# Changing a nanobody's interface with the molybdopterin synthase sulfur carrier subunit

The target, the molybdopterin synthase sulfur carrier subunit from Pseudomonadota: MTSAAEPSTAAVTVLFFARLREELPQPRLHWPWSEAGTVNELRRDIAAQGNDWAALTEDLLVAVNQEMAGPEQTVKPGDEVAFFPPVTGG

The starting nanobody (VHH): DVQLVESGGGLVQPGGSLRLSCAASESLSSLGDMAWYRQGPGEQRELVAVIGLDGGTYYADSVKGRFTISRDNAKNMVYLLMSNLRPEDTAVYYCNRLDARPWGQGTQVTVSS

The predicted pose of the binder on its target:
């Protein structure tokens, strides 16, 4: 594992909260991401691992660099992306 | 059962400030990630801010730079400091664990000239 002094510019940090943190195999990913793309592209890429990761195809809330964002928000290498469960009714 | 009681709402002029409080009936460290939500007239409830167990904070685009979420684990309190308030911030504000039920009664914030 190489130095974390400069987070890989070819990757994003992905965080999961609440039931996502509990249900997914890892609460945090360091995910290969070499070019700018959208949140939707990122979640589909992760979901392609299958099994529990299919949860990322749900209508989740997302934040990019600590600001809530929509599915078309640009995600660049080095960004932090956090996923939250949707707001439940009630 | 966990009880969360919101307070601190009121009537305020545009540009004004309010600090909302959320008192928890049990330890915040055991509750985990905490959030403020709001529901305006005729609107769906929306997530306003999250404070993670690790202290990380996340904000809706509409409030970033104006609102600050914080937690005081010693007092079992979660706060939402709202500044530069706008009429669009008028809503009932709710505190809760992220992705949890039930909802409390909330605290009304009204921003009007």
């Amino acid at each position: 594992m190489t130095s974390a002094a400069e987070p890989s510019t070819a990757a994003v940090t992905v965080l999961f909260f609440a039931r996502l943190r509990e249900e997914l195999p890892q609460p945090r990913l360091h995910w290969p991401w070499s070019e700018a793309g959208t949140v939707n592209e990122l979640r589909r890429d992760i979901a392609a691992q299958g099994n529990d990761w299919a949860a990322l195809t749900e209508d989740l809330l997302v934040a990019v660099n600590q600001e809530m964002a929509g599915p078309e928000q640009t995600v660049k290498p080095g960004d932090e992306v956090a996923f939250f469960p949707p707001v439940t009714g009630g | 059962d966990v009880q969360l009681v919101e307070s601190g709402g009121g009537l305020v002029q545009p540009g004004g400030s309010l600090r909302l409080s959320c008192a928890a009936s049990e330890s915040l460290s055991s509750l985990g990630d905490m959030a403020w939500y709001r529901q305006g007239p005729g609107e769906q409830r929306e997530l306003v801010a999250v404070i993670g167990l690790d202290g990380g904070t996340y904000y809706a685009d509409s409030v970033k730079g104006r609102f600050t979420i914080s937690r005081d684990n010693a007092k079992n309190m979660v706060y939402l400091l709202m500044s530069n308030l706008r009429p669009e911030d008028t809503a009932v504000y709710y505190c809760n664990r992220l992705d949890a039920r039930p909802w409390g009664q909330g605290t009304q914030v009204t921003v009007s000239s």

The site was a hydrophobic patch around target Phe17, Ala18, Met68, Phe84 and Pro85, bordered by Arg19, Arg21, Gln66 and Glu67. Binder Val50 and Tyr58 in CDR2 and Leu98 in CDR3 met target Phe84, while binder Asp33, Asp99 and Lys64 paired with the bordering charges. Numbering is sequential along each chain and follows no antibody scheme.

All structures and outcomes here were computed, and none was tested experimentally. Each mutant changed binder residues in the current lead, initially the starting design, and was compared with it.

## Tyr58 to Met, Ala100 to His

Predicted binding was weaker, and the mutant could not be placed reliably. Tyr58 had lain against target Phe17, Gln66, Ala82 and Phe84, whereas Ala100 in CDR3 only grazed Thr88. Losing the broad ring seemed the likelier cause, though neither change was isolated.

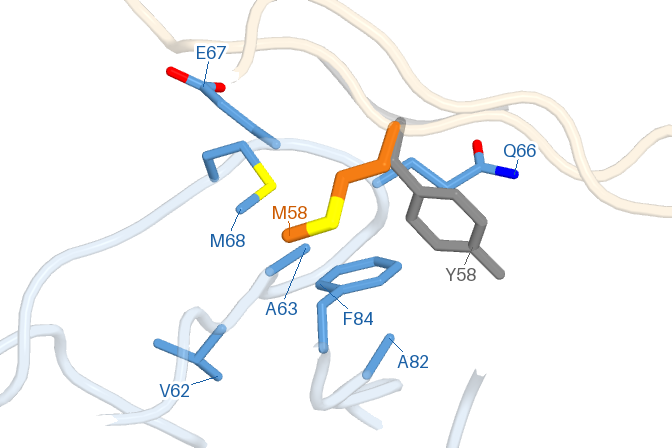
Tyr58 to Met overlaid on the earlier pose near target Gln66 and Phe84, with the old side chain gray, the new one orange and target residues blue. Here and below, any dashes link polar atoms that lie close in one sampled model; the discussion ignores those that don't recur across predictions.

## Asp33 to Tyr

This change was computed to be unfavorable. Asp33 in CDR1 had formed a salt bridge with target Arg21 and a hydrogen bond to the Ala18 backbone. No dependable complex emerged, plausibly because a bulky, neutral ring could not replace that carboxylate.

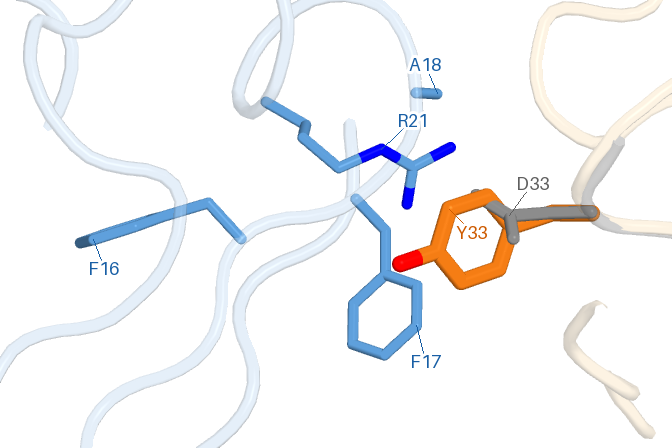
Asp33 to Tyr overlaid on the earlier pose near target Ala18 and Arg21.

## Thr57 to Tyr

Predicted affinity was lower, with the binding mode uncertain. Thr57 in CDR2 had only brushed target Gln66, so its contacts did not explain the loss.

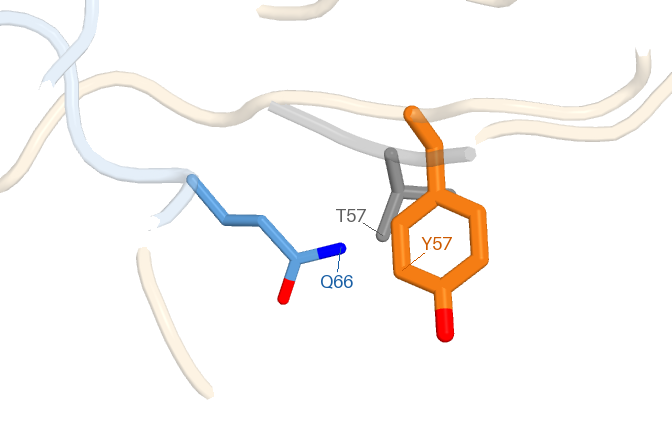
Thr57 to Tyr beside target Gln66.

## Asp33 to Asn, Tyr59 to Val, Arg101 to Ser

This mutant was expected to be a weaker binder, and its placement was unclear. Asn kept Asp33's size but lacked the charge that paired with target Arg21. The other changes may also have mattered: Tyr59 in CDR2 had made backbone hydrogen bonds with target Gln66 and Met68, and Arg101 in CDR3 had touched Thr88.

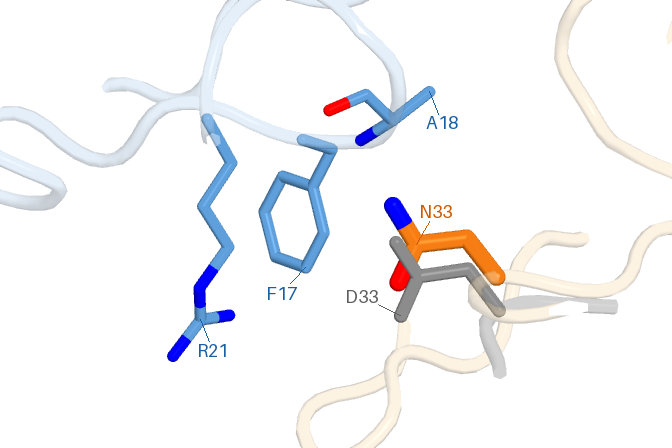
Asp33 to Asn near target Phe17, Ala18 and Arg21.

## Gly52 to Ala, Tyr58 to Gln

The pair was computed to be unfavorable and gave no trustworthy complex. Gly52 in CDR2 had scarcely reached target Phe17. Polar Gln was probably a poor substitute for Tyr58's ring against the target phenylalanines, though the effects were not separated.

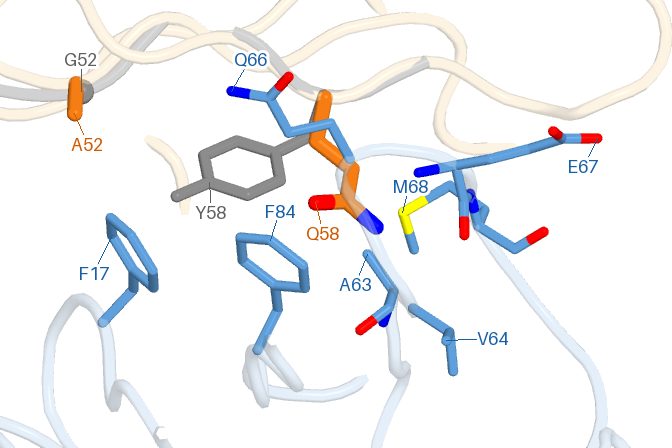
Tyr58 to Gln and Gly52 to Ala overlaid on the earlier pose near target Phe17, Gln66 and Phe84.

## Asp33 to His, Tyr59 to Ile, Arg101 to Phe

Predicted binding was weaker, leaving the new contacts uncertain. His could not supply a negative charge for target Arg21. Ile at the backbone pairing with target Gln66 and Met68, or Phe near Thr88, may have added to the cost.

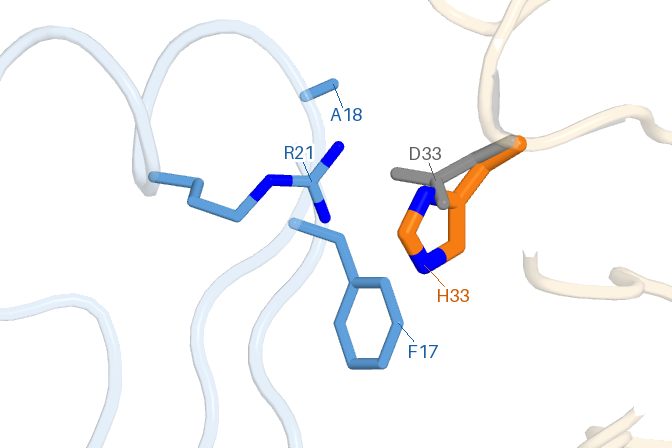
Asp33 to His overlaid on the earlier pose near target Ala18 and Arg21.

## Asp33 to Trp, Arg101 to Glu

Together these lowered predicted affinity, and no clear binding mode remained. A large indole replaced the partner of target Arg21, while the charge near Thr88 was reversed. The result fitted a need for a small acid at position 33, without proving it.

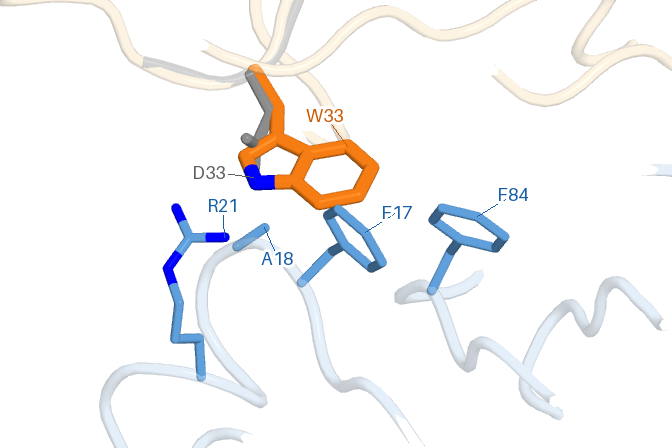
Asp33 to Trp overlaid on the earlier pose near target Phe17, Arg21 and Phe84.

## Tyr58 to Ser, Leu98 to Phe, Asp99 to Pro

The mutant was expected to bind more weakly and had no reliable placement. Ser removed Tyr58's ring, Phe enlarged the side chain facing target Ala18 and Phe84, and Pro removed the acid paired with Arg19 while constraining CDR3. Any of these could have contributed.

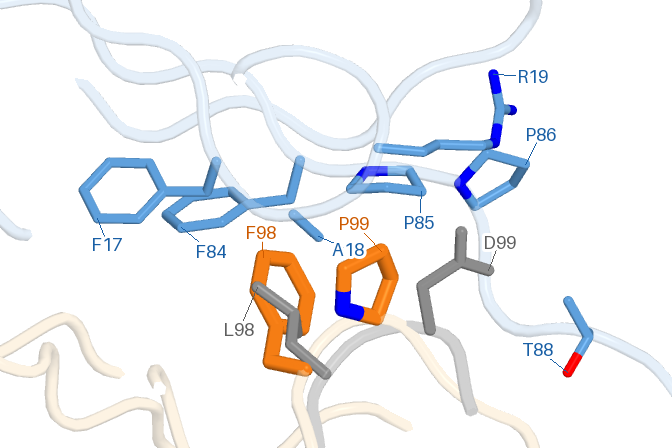
Asp99 to Pro and Leu98 to Phe overlaid on the earlier pose near target Arg19, Phe84 and Pro85.

## Gly52 to Ala, Leu98 to Trp

Predicted affinity was essentially unchanged, so neither change was kept. Ala52 settled against target Phe17. Trp98 retained target Ala18 and Phe84, reached Leu61 and Pro85, and hydrogen-bonded to the Pro85 backbone. However, binder Leu47 lost its packing against target Leu61, as did binder Asp99 against Arg19, perhaps cancelling the gains.

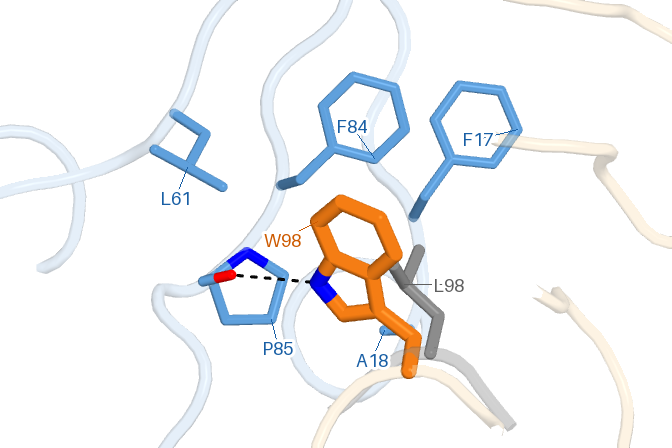
Leu98 to Trp near target Leu61, Phe84 and Pro85.

## Asp33 to Tyr, Thr57 to Pro

This combination was computed to be unfavorable, with no convincing complex. Tyr33 again removed the charge facing target Arg21, and a rigid proline near Gln66 did not rescue it.

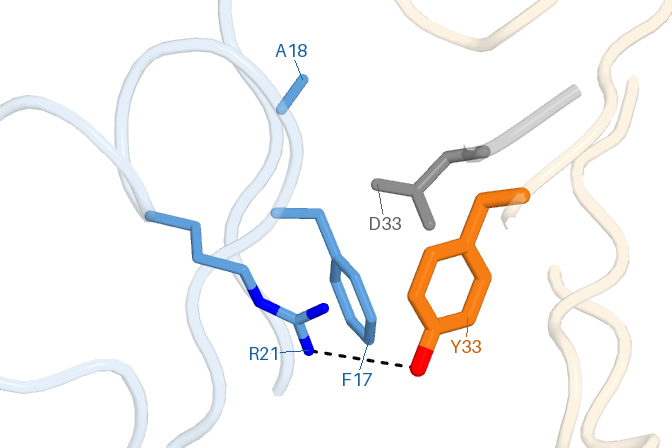
Asp33 to Tyr beside target Phe17, Ala18 and Arg21.

## Leu98 to Phe, Asp99 to Gln

Predicted binding was far weaker, and the mutant's position was unresolved. Phe kept position 98 hydrophobic, but neutral Gln could not reproduce Asp99's salt bridge with target Arg19. The lost charge was one possible cause, although this pair alone could not establish it.

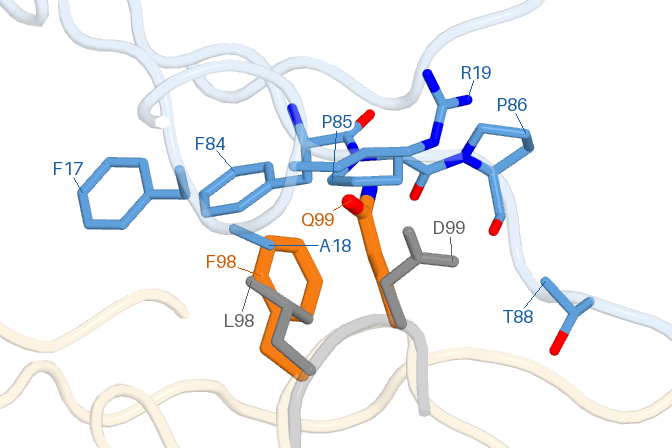
Asp99 to Gln and Leu98 to Phe overlaid on the earlier pose near target Arg19, Phe84 and Pro85.

## Gly52 to Thr, Leu98 to Phe

This mutant was expected to be a stronger binder and became the current lead. Thr52 rested against target Phe17, which glycine had hardly reached. Phe98 kept target Ala18 and Phe84 and added Pro85, while binder Tyr58 gained Ala63.

Both changes plausibly filled space over the hydrophobic patch. Since Phe98 was tolerated here, its companion changes became the likelier culprits in the earlier mutants that carried it.

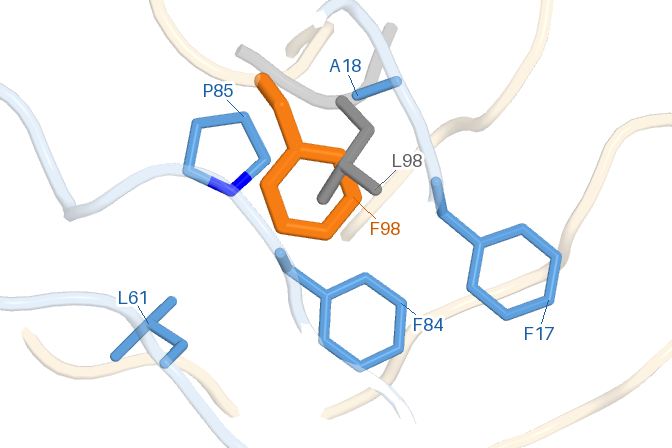
Leu98 to Phe near target Ala18, Phe84 and Pro85.

## Val50 to Ile, Leu53 to Ser

Predicted affinity was higher, and both CDR2 changes were carried forward. The extra carbon of Ile50 extended its contact from target Phe84 to Met68 as well. Leu53 had lacked a consistent partner, and Ser53 just grazed target Arg21. Fuller packing, a smaller polar residue near that charge, or both could have helped.

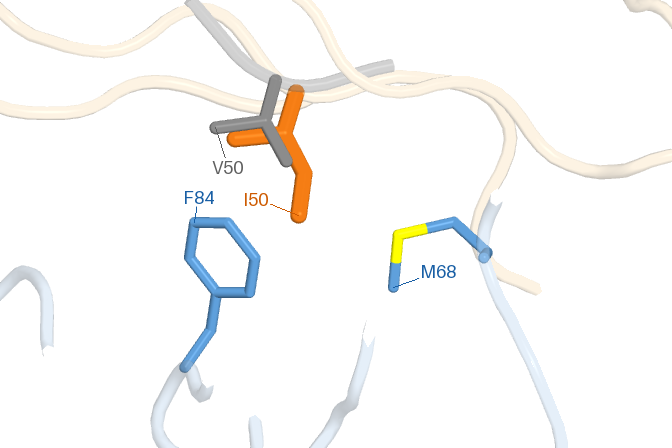
Val50 to Ile beside target Met68 and Phe84.

## Tyr59 to Glu, Phe98 to Met

Predicted binding stayed about level, and the current lead was retained. Glu59 lost the backbone hydrogen bond to target Met68. Met98 kept only Phe84, whereas Phe98 in this lead also touched target Ala18, Pro85 and Val87. In possible compensation, binder Asp99 gained contacts with target Ala18 and Arg19, including a hydrogen bond to the latter's backbone, and binder Asp61 no longer sat near the like-charged Glu67.

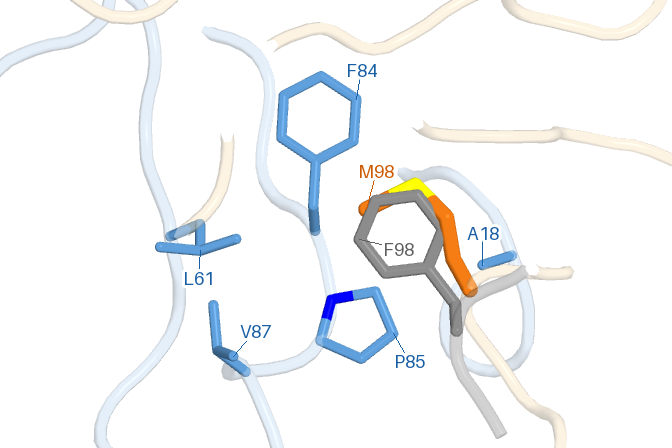
Phe98 to Met near target Ala18, Phe84, Pro85 and Val87.

## Thr52 to Phe, Ser53 to Leu

These changes were computed to be strongly unfavorable, leaving no credible placement. Leu53 had coexisted with Thr52 in an earlier lead, so suspicion fell mainly on Phe52, which may have been too large for the space beside target Phe17.

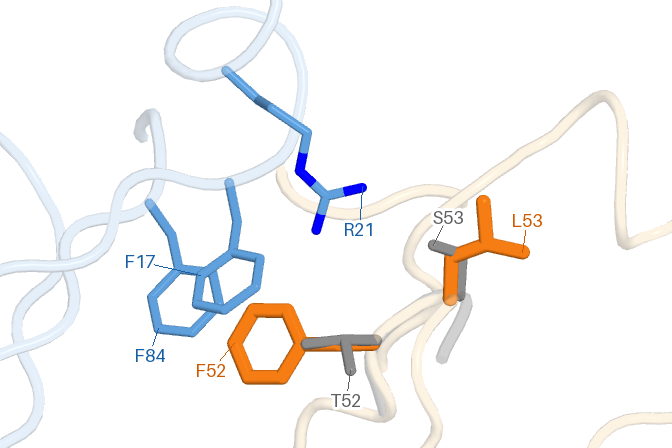
Thr52 to Phe and Ser53 to Leu overlaid on the earlier pose near target Phe17, Arg21 and Phe84.

## Asp99 to Glu

Predicted binding was stronger, making this mutant the current lead. In the preceding lead, Asp99 no longer held its original salt bridge and only skimmed target Val87. Glu99 restored the bridge to target Arg19, lay against Arg19 and Pro85, and made a backbone hydrogen bond to Thr88. Its extra methylene probably gave the charge the necessary reach. Elsewhere, binder Tyr58 regained a lapsed contact with target Phe17, while binder Trp103 lost Val87.

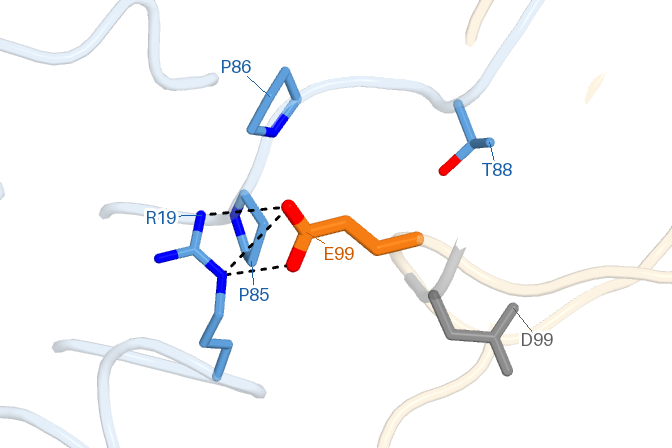
Asp99 to Glu near target Arg19, Pro85 and Thr88.

## Thr57 to Tyr, Tyr58 to Ser

Predicted affinity was much lower, and the complex could not be modelled with confidence. Ser was too small to cover target Phe17, Ala63, Gln66, Ala82 and Phe84 as Tyr58 had. Tyr57 had already been unfavorable alone, so both changes may have hurt.

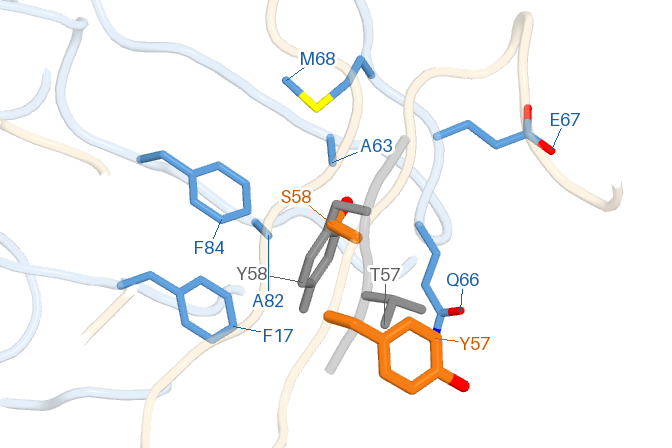
Tyr58 to Ser and Thr57 to Tyr near target Phe17, Gln66 and Phe84.

## Gly56 to Thr, Tyr59 to Pro, Arg101 to Glu

This set was computed to be favorable and was kept. Thr56 in CDR2 leaned on target Gln66, where glycine had made no lasting contact. Pro59, lacking an amide hydrogen, lost the backbone bond to target Gln66 but kept the one to Met68. Binder Glu99 lost its bond to Thr88, and neither Arg nor Glu at 101 steadily touched the target. New packing or a stiffer backbone may have outweighed the losses, but no change was isolated.

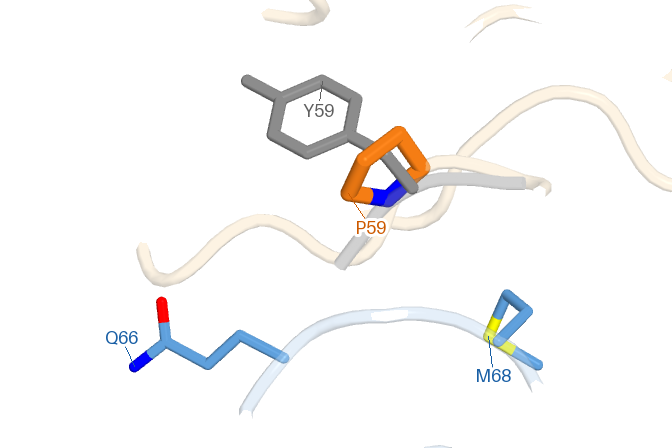
Tyr59 to Pro beside target Gln66 and Met68.

## The final design and what this target wants

That last mutant was the best overall: DVQLVESGGGLVQPGGSLRLSCAASESLSSLGDMAWYRQGPGEQRELVAIITSDGTTYPADSVKGRFTISRDNAKNMVYLLMSNLRPEDTAVYYCNRFEAEPWGQGTQVTVSS

It carried Val50 to Ile, Gly52 to Thr, Leu53 to Ser, Gly56 to Thr, Tyr59 to Pro, Leu98 to Phe, Asp99 to Glu and Arg101 to Glu. Its interface was confidently modelled, and predicted binding was far stronger than at the start.

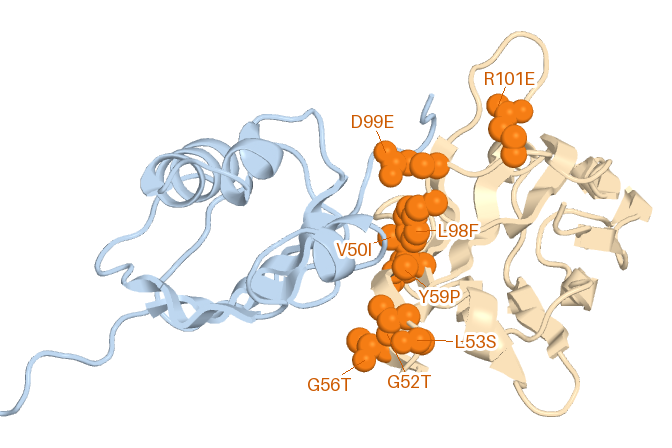
The final complex, with the target pale blue, the binder pale orange and the changed side chains as orange spheres.

The predictions favored a closely fitted hydrophobic center, with binder Tyr58 and Phe98 on target Phe84, Ile50 spanning Met68 and Phe84, and a modest side chain such as Thr52 against Phe17. Position 98 looked fairly tolerant, since mutants carrying Trp or Met held level.

Around that center, they favored acids that reached the target arginines: Asp33 for Arg21 and Glu99 for Arg19, the latter being the only gain traced to a single change. Binder Lys64 paired with target Glu67, Thr56 met Gln66, and the backbone at position 59 bonded to Met68.

The predictions argued against removing either acid, replacing Tyr58's ring, or putting a bulky aromatic at position 52 or 57. Among those warnings, only Asp33 to Tyr and Thr57 to Tyr were tested alone, and the rest were inferred from combined changes.